Swapping side chains in an antibody against a DUF4296 protein

Our target was a DUF4296 domain-containing protein from Cytophagales, and the site was a largely helical surface with a few loop residues. All structures and binding effects here were computed, and nothing was measured.

The target sequence was: MKKLKLIIPIVIFLVSCGKNKLPEGILDEDKMVSVLIDIHIAEGLVSTLPINYDSSRTMYPMFENEVFRKHNVADSVFHRSLEYYLANPRIIDRIYARTIDSLNVIEKSGNTKETDDLPQ

The starting antibody Fv was: VH: QVQLQQSGPRLVRPSQTLSLTCAISGDSLTRPVMLWSWIRQSPSRGLEWLGRTYYRTRWRNEYAVSVKSRITVNPDTSRNQFTLQLNSVTPEDTALYYCARGFILARYYYTDYWGQGTLVTVSS VL: QSALTQPASVSGSPGQSITISCTGTSSDIGSYHTVTWYQQHPDKAPKVLLYYVSFRPSGVSSRFSGSKSGNTASLTISGLQAEDQADYHCSSYASRNIWVFGGGTKLTVL

Modelled complex:
């Protein structure tokens, strides 16, 4: 009975410490990766459109805004989060590696239909 | 901590090839978040990006439209360095040449470390 | 030539605030937040002051701030100091092959 009580408090304490290290208003790594994947897909879709350079430059902000809307992320929150992670080489390298791994899977499938809600 | 050390000739004759080398210490050329660029500066045109190389599953290159027909940027992973090769130079290629490390996630780009610069004069 | 327009020179006295403009088009600065500002002292390589319009890298003084309105980005230096005397360059990254700079602005501290 008494031995079980001692173990439970220690486990709870260790679990609590592992998750709450981010400053307020910073996206976690999983969310950063999800947004970055969609930003890269949107950039790729614009580059494949049969449109001139001036039209491409005009359309990209529309696609970027739709990515932020889809993820329910304010533009300022994403950029503050990016600045936070860029200050730590180990963390940003991990985020980018995860992003690239996902994009390589998408590229291997040879399909760009994941962005059905992007403007046409 | 991160240093980019440039080397190469300072005088090149017209119609020849300009070759410069950038050696990297404190980082790895194959780090996929990083882009390795050449930029030049002249009094008449200011700063001008020329091109870059980077490793994302394979080596990739992107070049400025103005020099695309004459430029090559080559990585050398065994020496952790990258080179600029600019063919068929003219006096208008006279400039201070920089190598630089940068990074991009989507369209969020800047360069944080620059080489010391190499003034290249193209003259007979 | 420069794709982005900057004033050739600006001047100010110590303690003043100054603003340097960088004007592009609706197809670059007007549509994108990929504006970067560089400081360059004589005989030195450029150094990043701000990226993504207004974000400061670690180690850059909070006296440097940035903003954008329409086709114009602005760098503001508050509390001007002697060591701020330098050339200032803006740049815009519009696509993979289009990274352009302004002509540069020489700041003189009086």
């Amino acid at each position: 009975m008494k031995k079980l009580k001692l173990i439970i408090p220690i486990v709870i304490f260790l679990v609590s410490c592992g998750k709450n290290k981010l400053p307020e208003g910073i996206l976690d790594e999983d969310k950063m990766v999800s947004v970055l994947i969609d930003i890269h897909i949107a950039e790729g879709l614009v580059s494949t459109l049969p449109i001139n350079y001036d039209s491409s430059r005009t359309m990209y902000p529309m696609f970027e805004n739709e990515v932020f809307r889809k993820h329910n992320v304010a533009d300022s929150v994403f950029h503050r989060s990016l600045e936070y992670y860029l200050a730590n080489p180990r963390i940003i390298d991990r985020i980018y590696a995860r992003t690239i791994d996902s994009l390589n899977v998408i590229e291997k499938s040879g399909n760009t239909k994941e962005t059905d809600d992007l403007p046409q | 901590q991160v240093q980019l050390q440039q080397s190469g000739p300072r005088l090149v004759r017209p119609s020849q090839t300009l070759s410069l080398t950038c050696a990297i210490s404190g980082d790895s050329l194959t780090r996929p978040v990083m882009l390795w660029s050449w930029i030049r500066q002249s009094p008449s045109r200011g700063l001008e990006w020329l091109g870059r190389t980077y490793y994302r599953t394979r080596w990739r290159n992107e070049y400025a439209v103005s020099v695309k027909s004459r430029i090559t940027v080559n990585p050398d992973t065994s020496r952790n360095q990258f080179t600029l090769q600019l063919n068929s130079v003219t006096p208008e290629d006279t400039a201070l040449y920089y190598c630089a490390r940068g990074f991009i996630l989507a369209r969020y780009y800047y360069t944080d470390y620059w080489g010391q610069g190499t003034l290249v004069t193209v003259s007979s | 030539q420069s794709a982005l327009t900057q004033p050739a020179s600006v001047s100010g006295s110590p303690g003043q605030s100054i603003t340097i403009s960088c004007t592009g088009t609706s197809s670059d600065i007007g549509s994108y937040h990929t504006v970067t500002w560089y400081q360059q002292h004589p005989d030195k390589a450029p150094k990043v002051l701000l990226y993504y319009v207004s974000f400061r890298p670690s180690g850059v003084s909070s006296r440097f701030s940035g903003s954008k309105s329409g086709n114009t980005a602005s760098l503001t230096i508050s509390g001007l100091q002697a060591e701020d005397q330098a050339d200032y360059h803006c740049s815009s990254y519009a696509s993979r092959n289009i990274w352009v700079f302004g002509g540069g602005t020489k700041l003189t501290v009086l």

Numbering ran sequentially along each chain. I'll call antibody residues heavy or light, and all others belong to the target. Each variant was built on the reference, the best design up to that point.

We began with isoleucine in place of heavy Leu105 and glycine in place of light Ser31, a variant that ranked far higher. The starting antibody could not be placed reliably, but now heavy Ile105, in CDR-H3, sat against Phe78, Leu82 and Tyr96, a hydrophobic patch suited to an aliphatic side chain. Light Gly31, in CDR-L1, made no consistent contact, though either swap could have mattered. This became the reference.

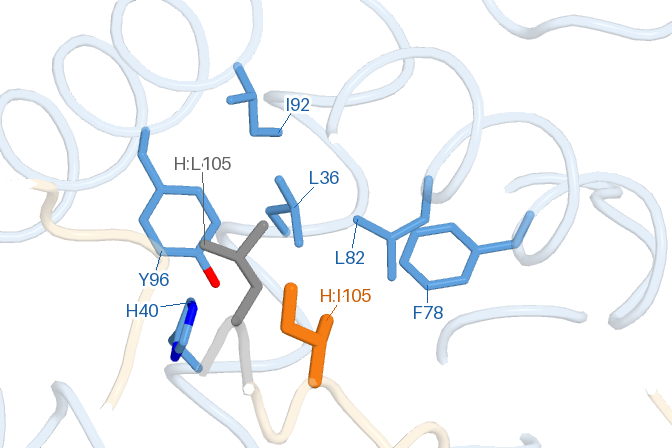
Isoleucine in place of heavy Leu105 near Phe78, Leu82 and Tyr96, with the old side chain gray, the new one orange and target residues blue. The close-ups each come from a single predicted structure, whose polar contacts are dashed; the text goes by what most predictions agree on, which may be fewer bonds.

Next came lysine in place of heavy Pro32 and tyrosine in place of heavy Met34, both in CDR-H1, with leucine in place of heavy Ile105. The result was a far poorer predicted binder. Heavy Pro32 had touched Tyr96, and now no reliable pose remained. Both designs with heavy Leu105 shared that problem, suggesting that side-chain shape mattered there.

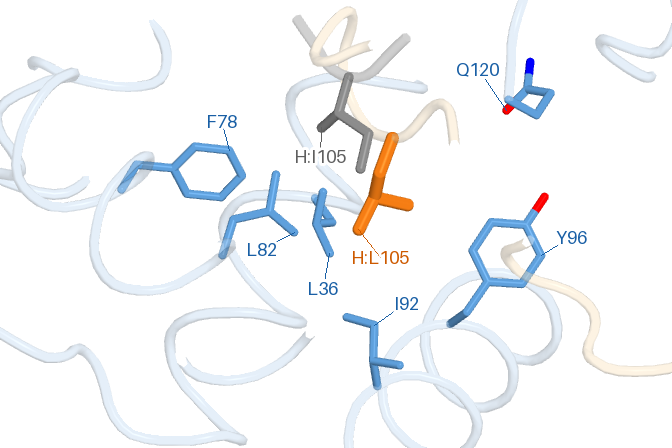
Leucine in place of heavy Ile105, with Phe78, Leu82 and Tyr96.

In CDR-L3, glutamate in place of light Ala94 and aspartate in place of light Arg96 ranked lower. The alanine had rested on Arg57, and the arginine had grazed Glu43 and its surroundings. Neither acid held a contact and the antibody shifted, perhaps repelled by nearby target carboxylates.

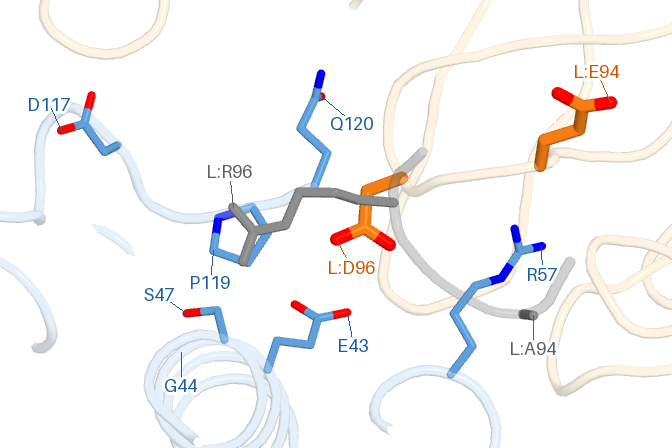
Glutamate in place of light Ala94 and aspartate in place of light Arg96, with Glu43, Arg57 and Asp117.

Serine in place of heavy Thr57, together with proline in place of heavy Ala106, was predicted to stabilize the complex. In CDR-H2, serine traded packing against Ile100 and Asn104 for a hydrogen bond to Asn104. In CDR-H3, where alanine had only brushed the surface, proline settled against Leu36, Ile39 and His40. The pose shifted, bringing heavy Ile104 onto Tyr96 and heavy Ile105 onto Ile92. The ring may have filled space and stiffened the loop, although its effect was not isolated. Both swaps were kept.

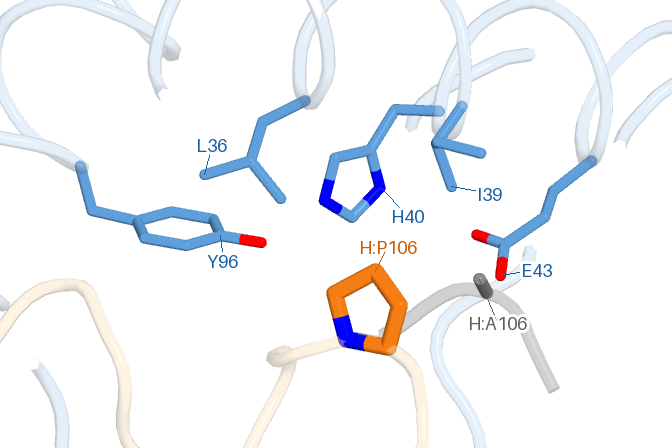
Proline in place of heavy Ala106 beside Leu36, Ile39 and His40, with the old binder laid onto the new pose.

With isoleucine in place of light Thr34 and tyrosine in place of light Phe55, the ranking stayed about the same. The isoleucine gained a contact with Tyr60, and either aromatic ring in CDR-L2 lay against His79. CDR-H3 lost contacts with Ile92 and Leu36, possibly cancelling the gain. The reference stood.

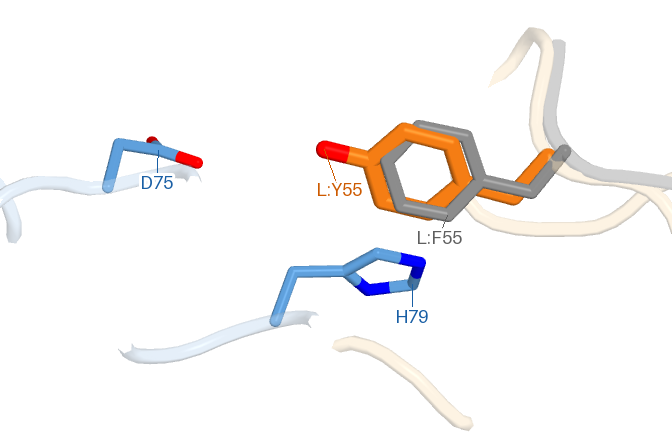
Tyrosine in place of light Phe55, with Asp75 and His79.

Phenylalanine in place of heavy Tyr108 and glycine in place of light Tyr51, a framework residue, gave a poorer predicted binder. Both tyrosines had hydrogen-bonded to Glu83, which neither new side chain could do. The antibody adopted a different pose, with phenylalanine against His79 and glycine making no lasting contact.

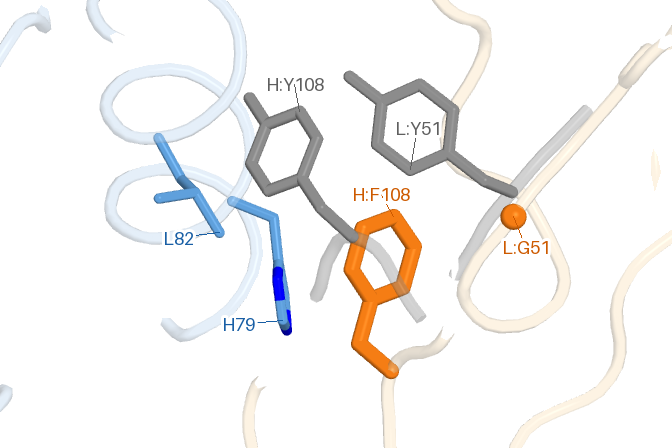
Phenylalanine in place of heavy Tyr108 and glycine in place of light Tyr51 near His79 and Leu82, with the old binder laid onto the new pose.

Alanine in place of heavy Pro106, paired with isoleucine in place of heavy Tyr109, was predicted to destabilize the complex greatly. The proline's packing dwindled to glancing contacts. Tyrosine had hydrogen-bonded to Glu43 and leaned on Pro119, whereas isoleucine held neither. The pose shifted, plausibly because two CDR-H3 footholds went at once.

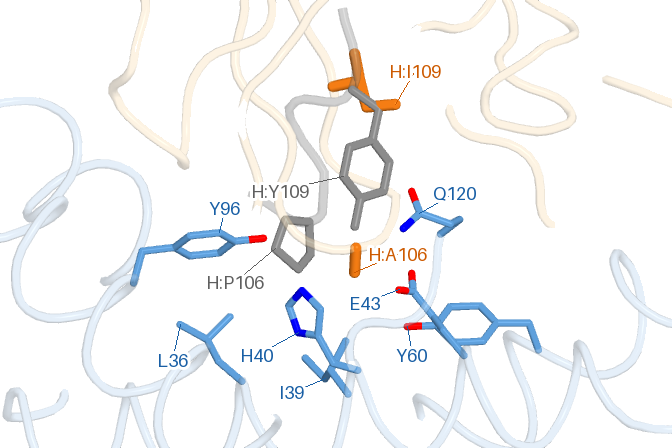
Alanine in place of heavy Pro106 and isoleucine in place of heavy Tyr109, with Ile39, His40 and Glu43.

Then came lysine in place of heavy Pro32, lysine in place of heavy Tyr109 and tyrosine in place of light Phe55. This variant ranked higher and became the reference. Heavy Lys109 formed a salt bridge with Glu43, heavy Lys32 lay against Ile100 where proline had met Asp93, and light Tyr55 stayed on His79. Light Arg96 also gained a salt bridge to Asp117, while heavy Tyr108 lost its bond to Glu83. Charge pairing was a plausible explanation, but no single swap could take the credit.

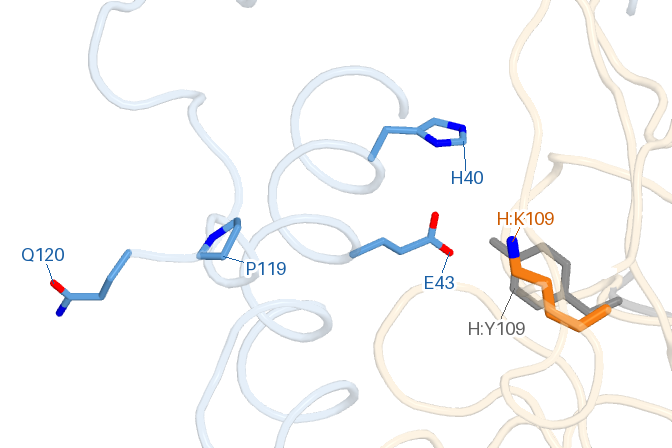
Lysine in place of heavy Tyr109, with His40, Glu43 and Pro119.

Tyrosine in place of heavy Val33 and threonine in place of light Ser95 ranked lower. The tyrosine kept valine's contacts with Ile92 and Tyr96 and added a hydrogen bond to Asp93, while threonine, like serine, only skimmed Ser47. Elsewhere, however, packing against Leu86, Ile92 and His79 was lost, so the larger ring may have disturbed the surrounding fit.

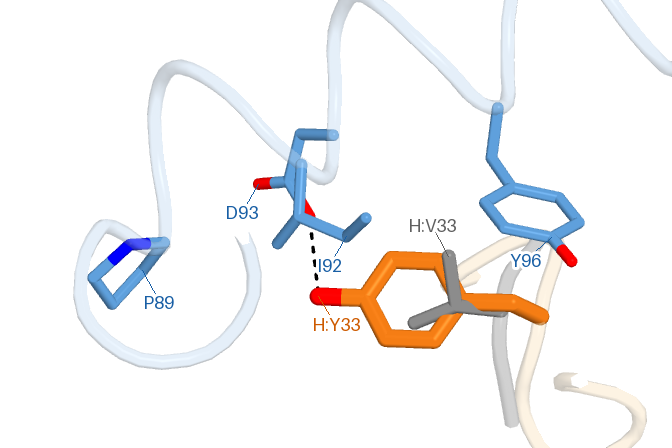
Tyrosine in place of heavy Val33, with Ile92, Asp93 and Tyr96.

Threonine in place of heavy Arg56 with histidine in place of heavy Pro106 made a far poorer predicted binder, one that could not be confidently positioned. The CDR-H2 arginine had lain along Ile100 and paired with Glu107. Threonine lacked that reach and charge, and histidine may have been too bulky for the proline's niche.

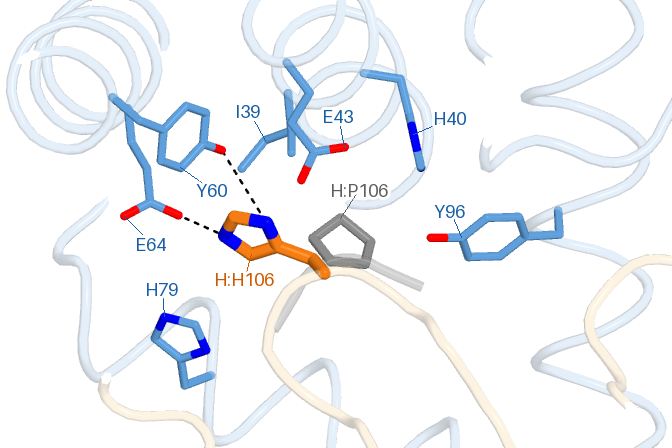
Histidine in place of heavy Pro106, with Ile39, His40 and Glu43.

Another variant combined leucine in place of heavy Arg56, arginine in place of heavy Pro106 and glutamate in place of heavy Arg107. It ranked far lower, with no dependable pose. Heavy Arg107 had bridged Glu64 and Asp75, so an acid there probably faced repulsion. The partner for Glu107 and the compact proline were gone too.

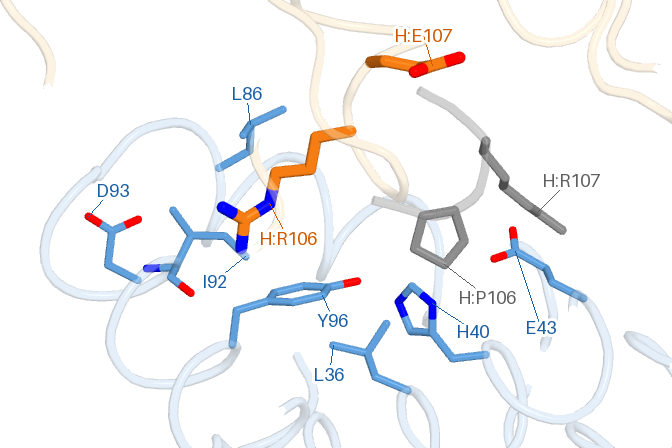
Arginine in place of heavy Pro106 and glutamate in place of heavy Arg107, laid onto the earlier design's pose, with His40, Glu43 and Tyr96.

Valine in place of heavy Arg107 and asparagine in place of light Tyr55 were predicted to destabilize the complex. Valine kept contact with Phe78, and asparagine added a hydrogen bond to His79. But the pose shifted, and the new contacts apparently could not repay the loss of the arginine's salt bridges.

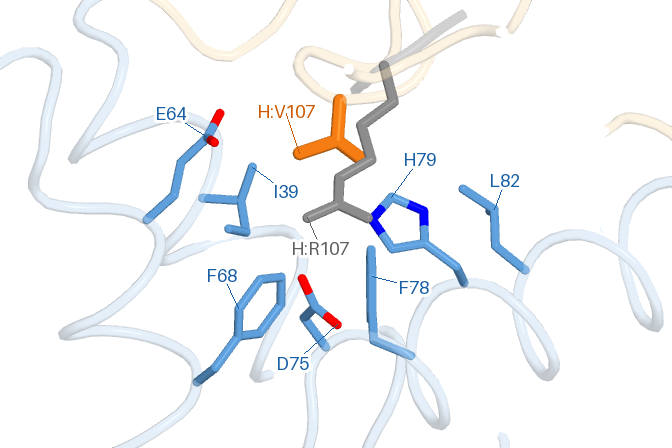
Valine in place of heavy Arg107, with Glu64, Asp75 and Phe78.

With aspartate in place of heavy Ile105 and lysine in place of light Arg96, the design ranked far lower, and no trustworthy pose emerged. Lysine preserved the charge that had paired with Asp117. The likelier cause was therefore aspartate, which put a charge where isoleucine had nestled among Leu82, Ile92 and Tyr96.

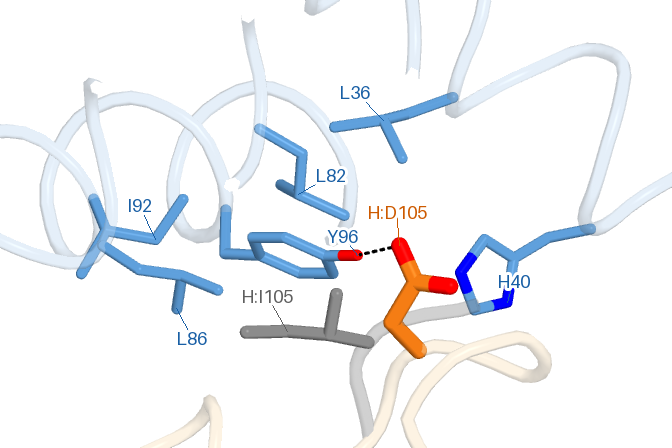
Aspartate in place of heavy Ile105, with Leu82, Ile92 and Tyr96.

Proline in place of heavy Arg60, alanine in place of heavy Pro106 and glycine in place of light Ser95 yielded a far poorer predicted binder. The arginine and serine had made little or no contact, as did their replacements. Alanine lost the proline's hold on Leu36, Ile39 and His40, and the antibody shifted. That again pointed toward heavy Pro106, though the other swaps could have altered their loops.

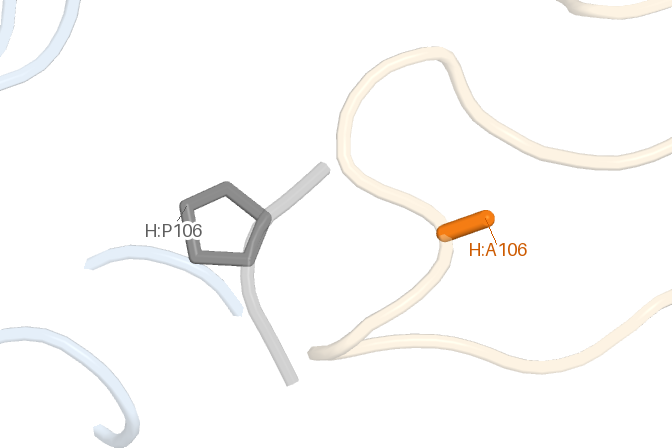
Alanine in place of heavy Pro106, with the old binder laid onto the new pose and no target residue close enough to draw.

Arginine in place of heavy Tyr108 and tyrosine in place of heavy Lys109 ranked lower. Arginine gained a salt bridge to Glu83 but gave up the ring's contacts with His79 and Leu82. Next door, the salt bridge to Glu43 became a hydrogen bond. The new charge pair seemingly did not cover those losses.

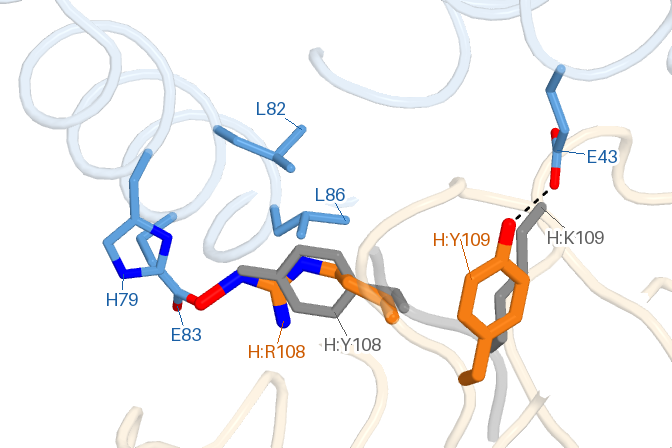
Arginine in place of heavy Tyr108 and tyrosine in place of heavy Lys109, with Glu43, Leu82 and Glu83.

Histidine in place of heavy Arg56, leucine in place of heavy Phe103 and threonine in place of light Arg96 were predicted to destabilize the complex. Histidine still met Ile100, but the salt bridges to Glu107 and Asp117 disappeared. In the shifted pose, leucine scarcely reached Leu86, where phenylalanine had packed. Any of these losses could have contributed.

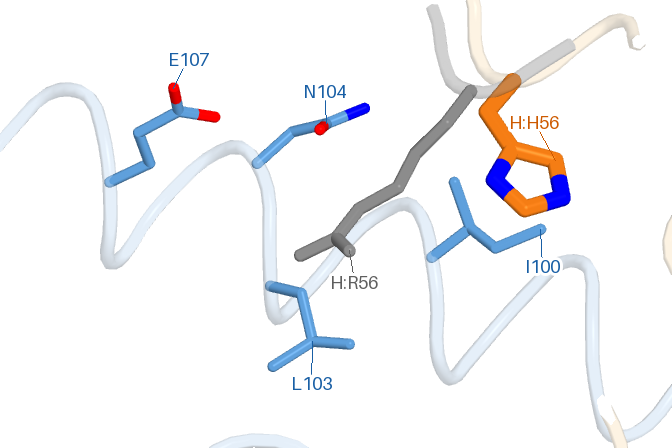
Histidine in place of heavy Arg56, with Ile100 and Glu107.

The best design overall thus carried heavy Lys32, Ser57, Ile105, Pro106 and Lys109, with light Gly31 and Tyr55. It ranked far higher than the start, and its interface was predicted with moderate confidence.

Its sequence was: VH: QVQLQQSGPRLVRPSQTLSLTCAISGDSLTRKVMLWSWIRQSPSRGLEWLGRTYYRSRWRNEYAVSVKSRITVNPDTSRNQFTLQLNSVTPEDTALYYCARGFIIPRYKYTDYWGQGTLVTVSS VL: QSALTQPASVSGSPGQSITISCTGTSSDIGGYHTVTWYQQHPDKAPKVLLYYVSYRPSGVSSRFSGSKSGNTASLTISGLQAEDQADYHCSSYASRNIWVFGGGTKLTVL

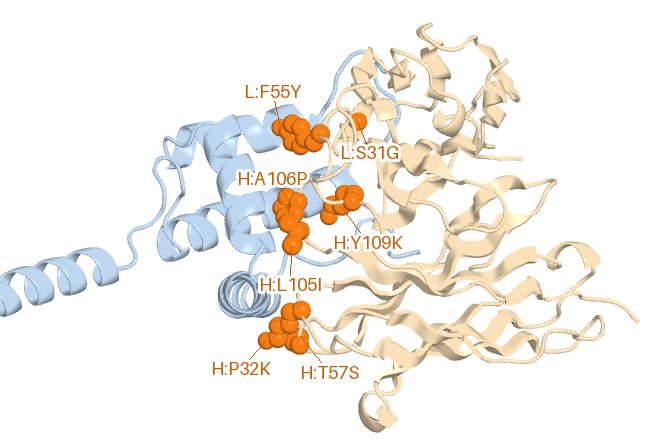
The final complex, with the target pale blue, the binder pale orange and side chains differing from the start as orange spheres.

So what did this target want? The predictions favored a CDR-H3 with a snug hydrophobic center: heavy Ile105 against Leu82, Ile92 and Tyr96, heavy Pro106 against Leu36, Ile39 and His40, and aromatic rings at heavy 103 and 108 by Leu86. Around it they favored positive charges facing the target's acids, with heavy Arg107 at Glu64 and Asp75, heavy Lys109 at Glu43, heavy Arg56 at Glu107 and light Arg96 at Asp117. Aromatic rings at light 51 and 55 covered His79.

Because swaps always came in groups, these preferences remained inferences. The predictions argued against leucine or aspartate at heavy 105, replacing heavy Pro106, extra bulk at heavy 33, acids in CDR-L3, and giving up established salt bridges or packing for a new contact elsewhere.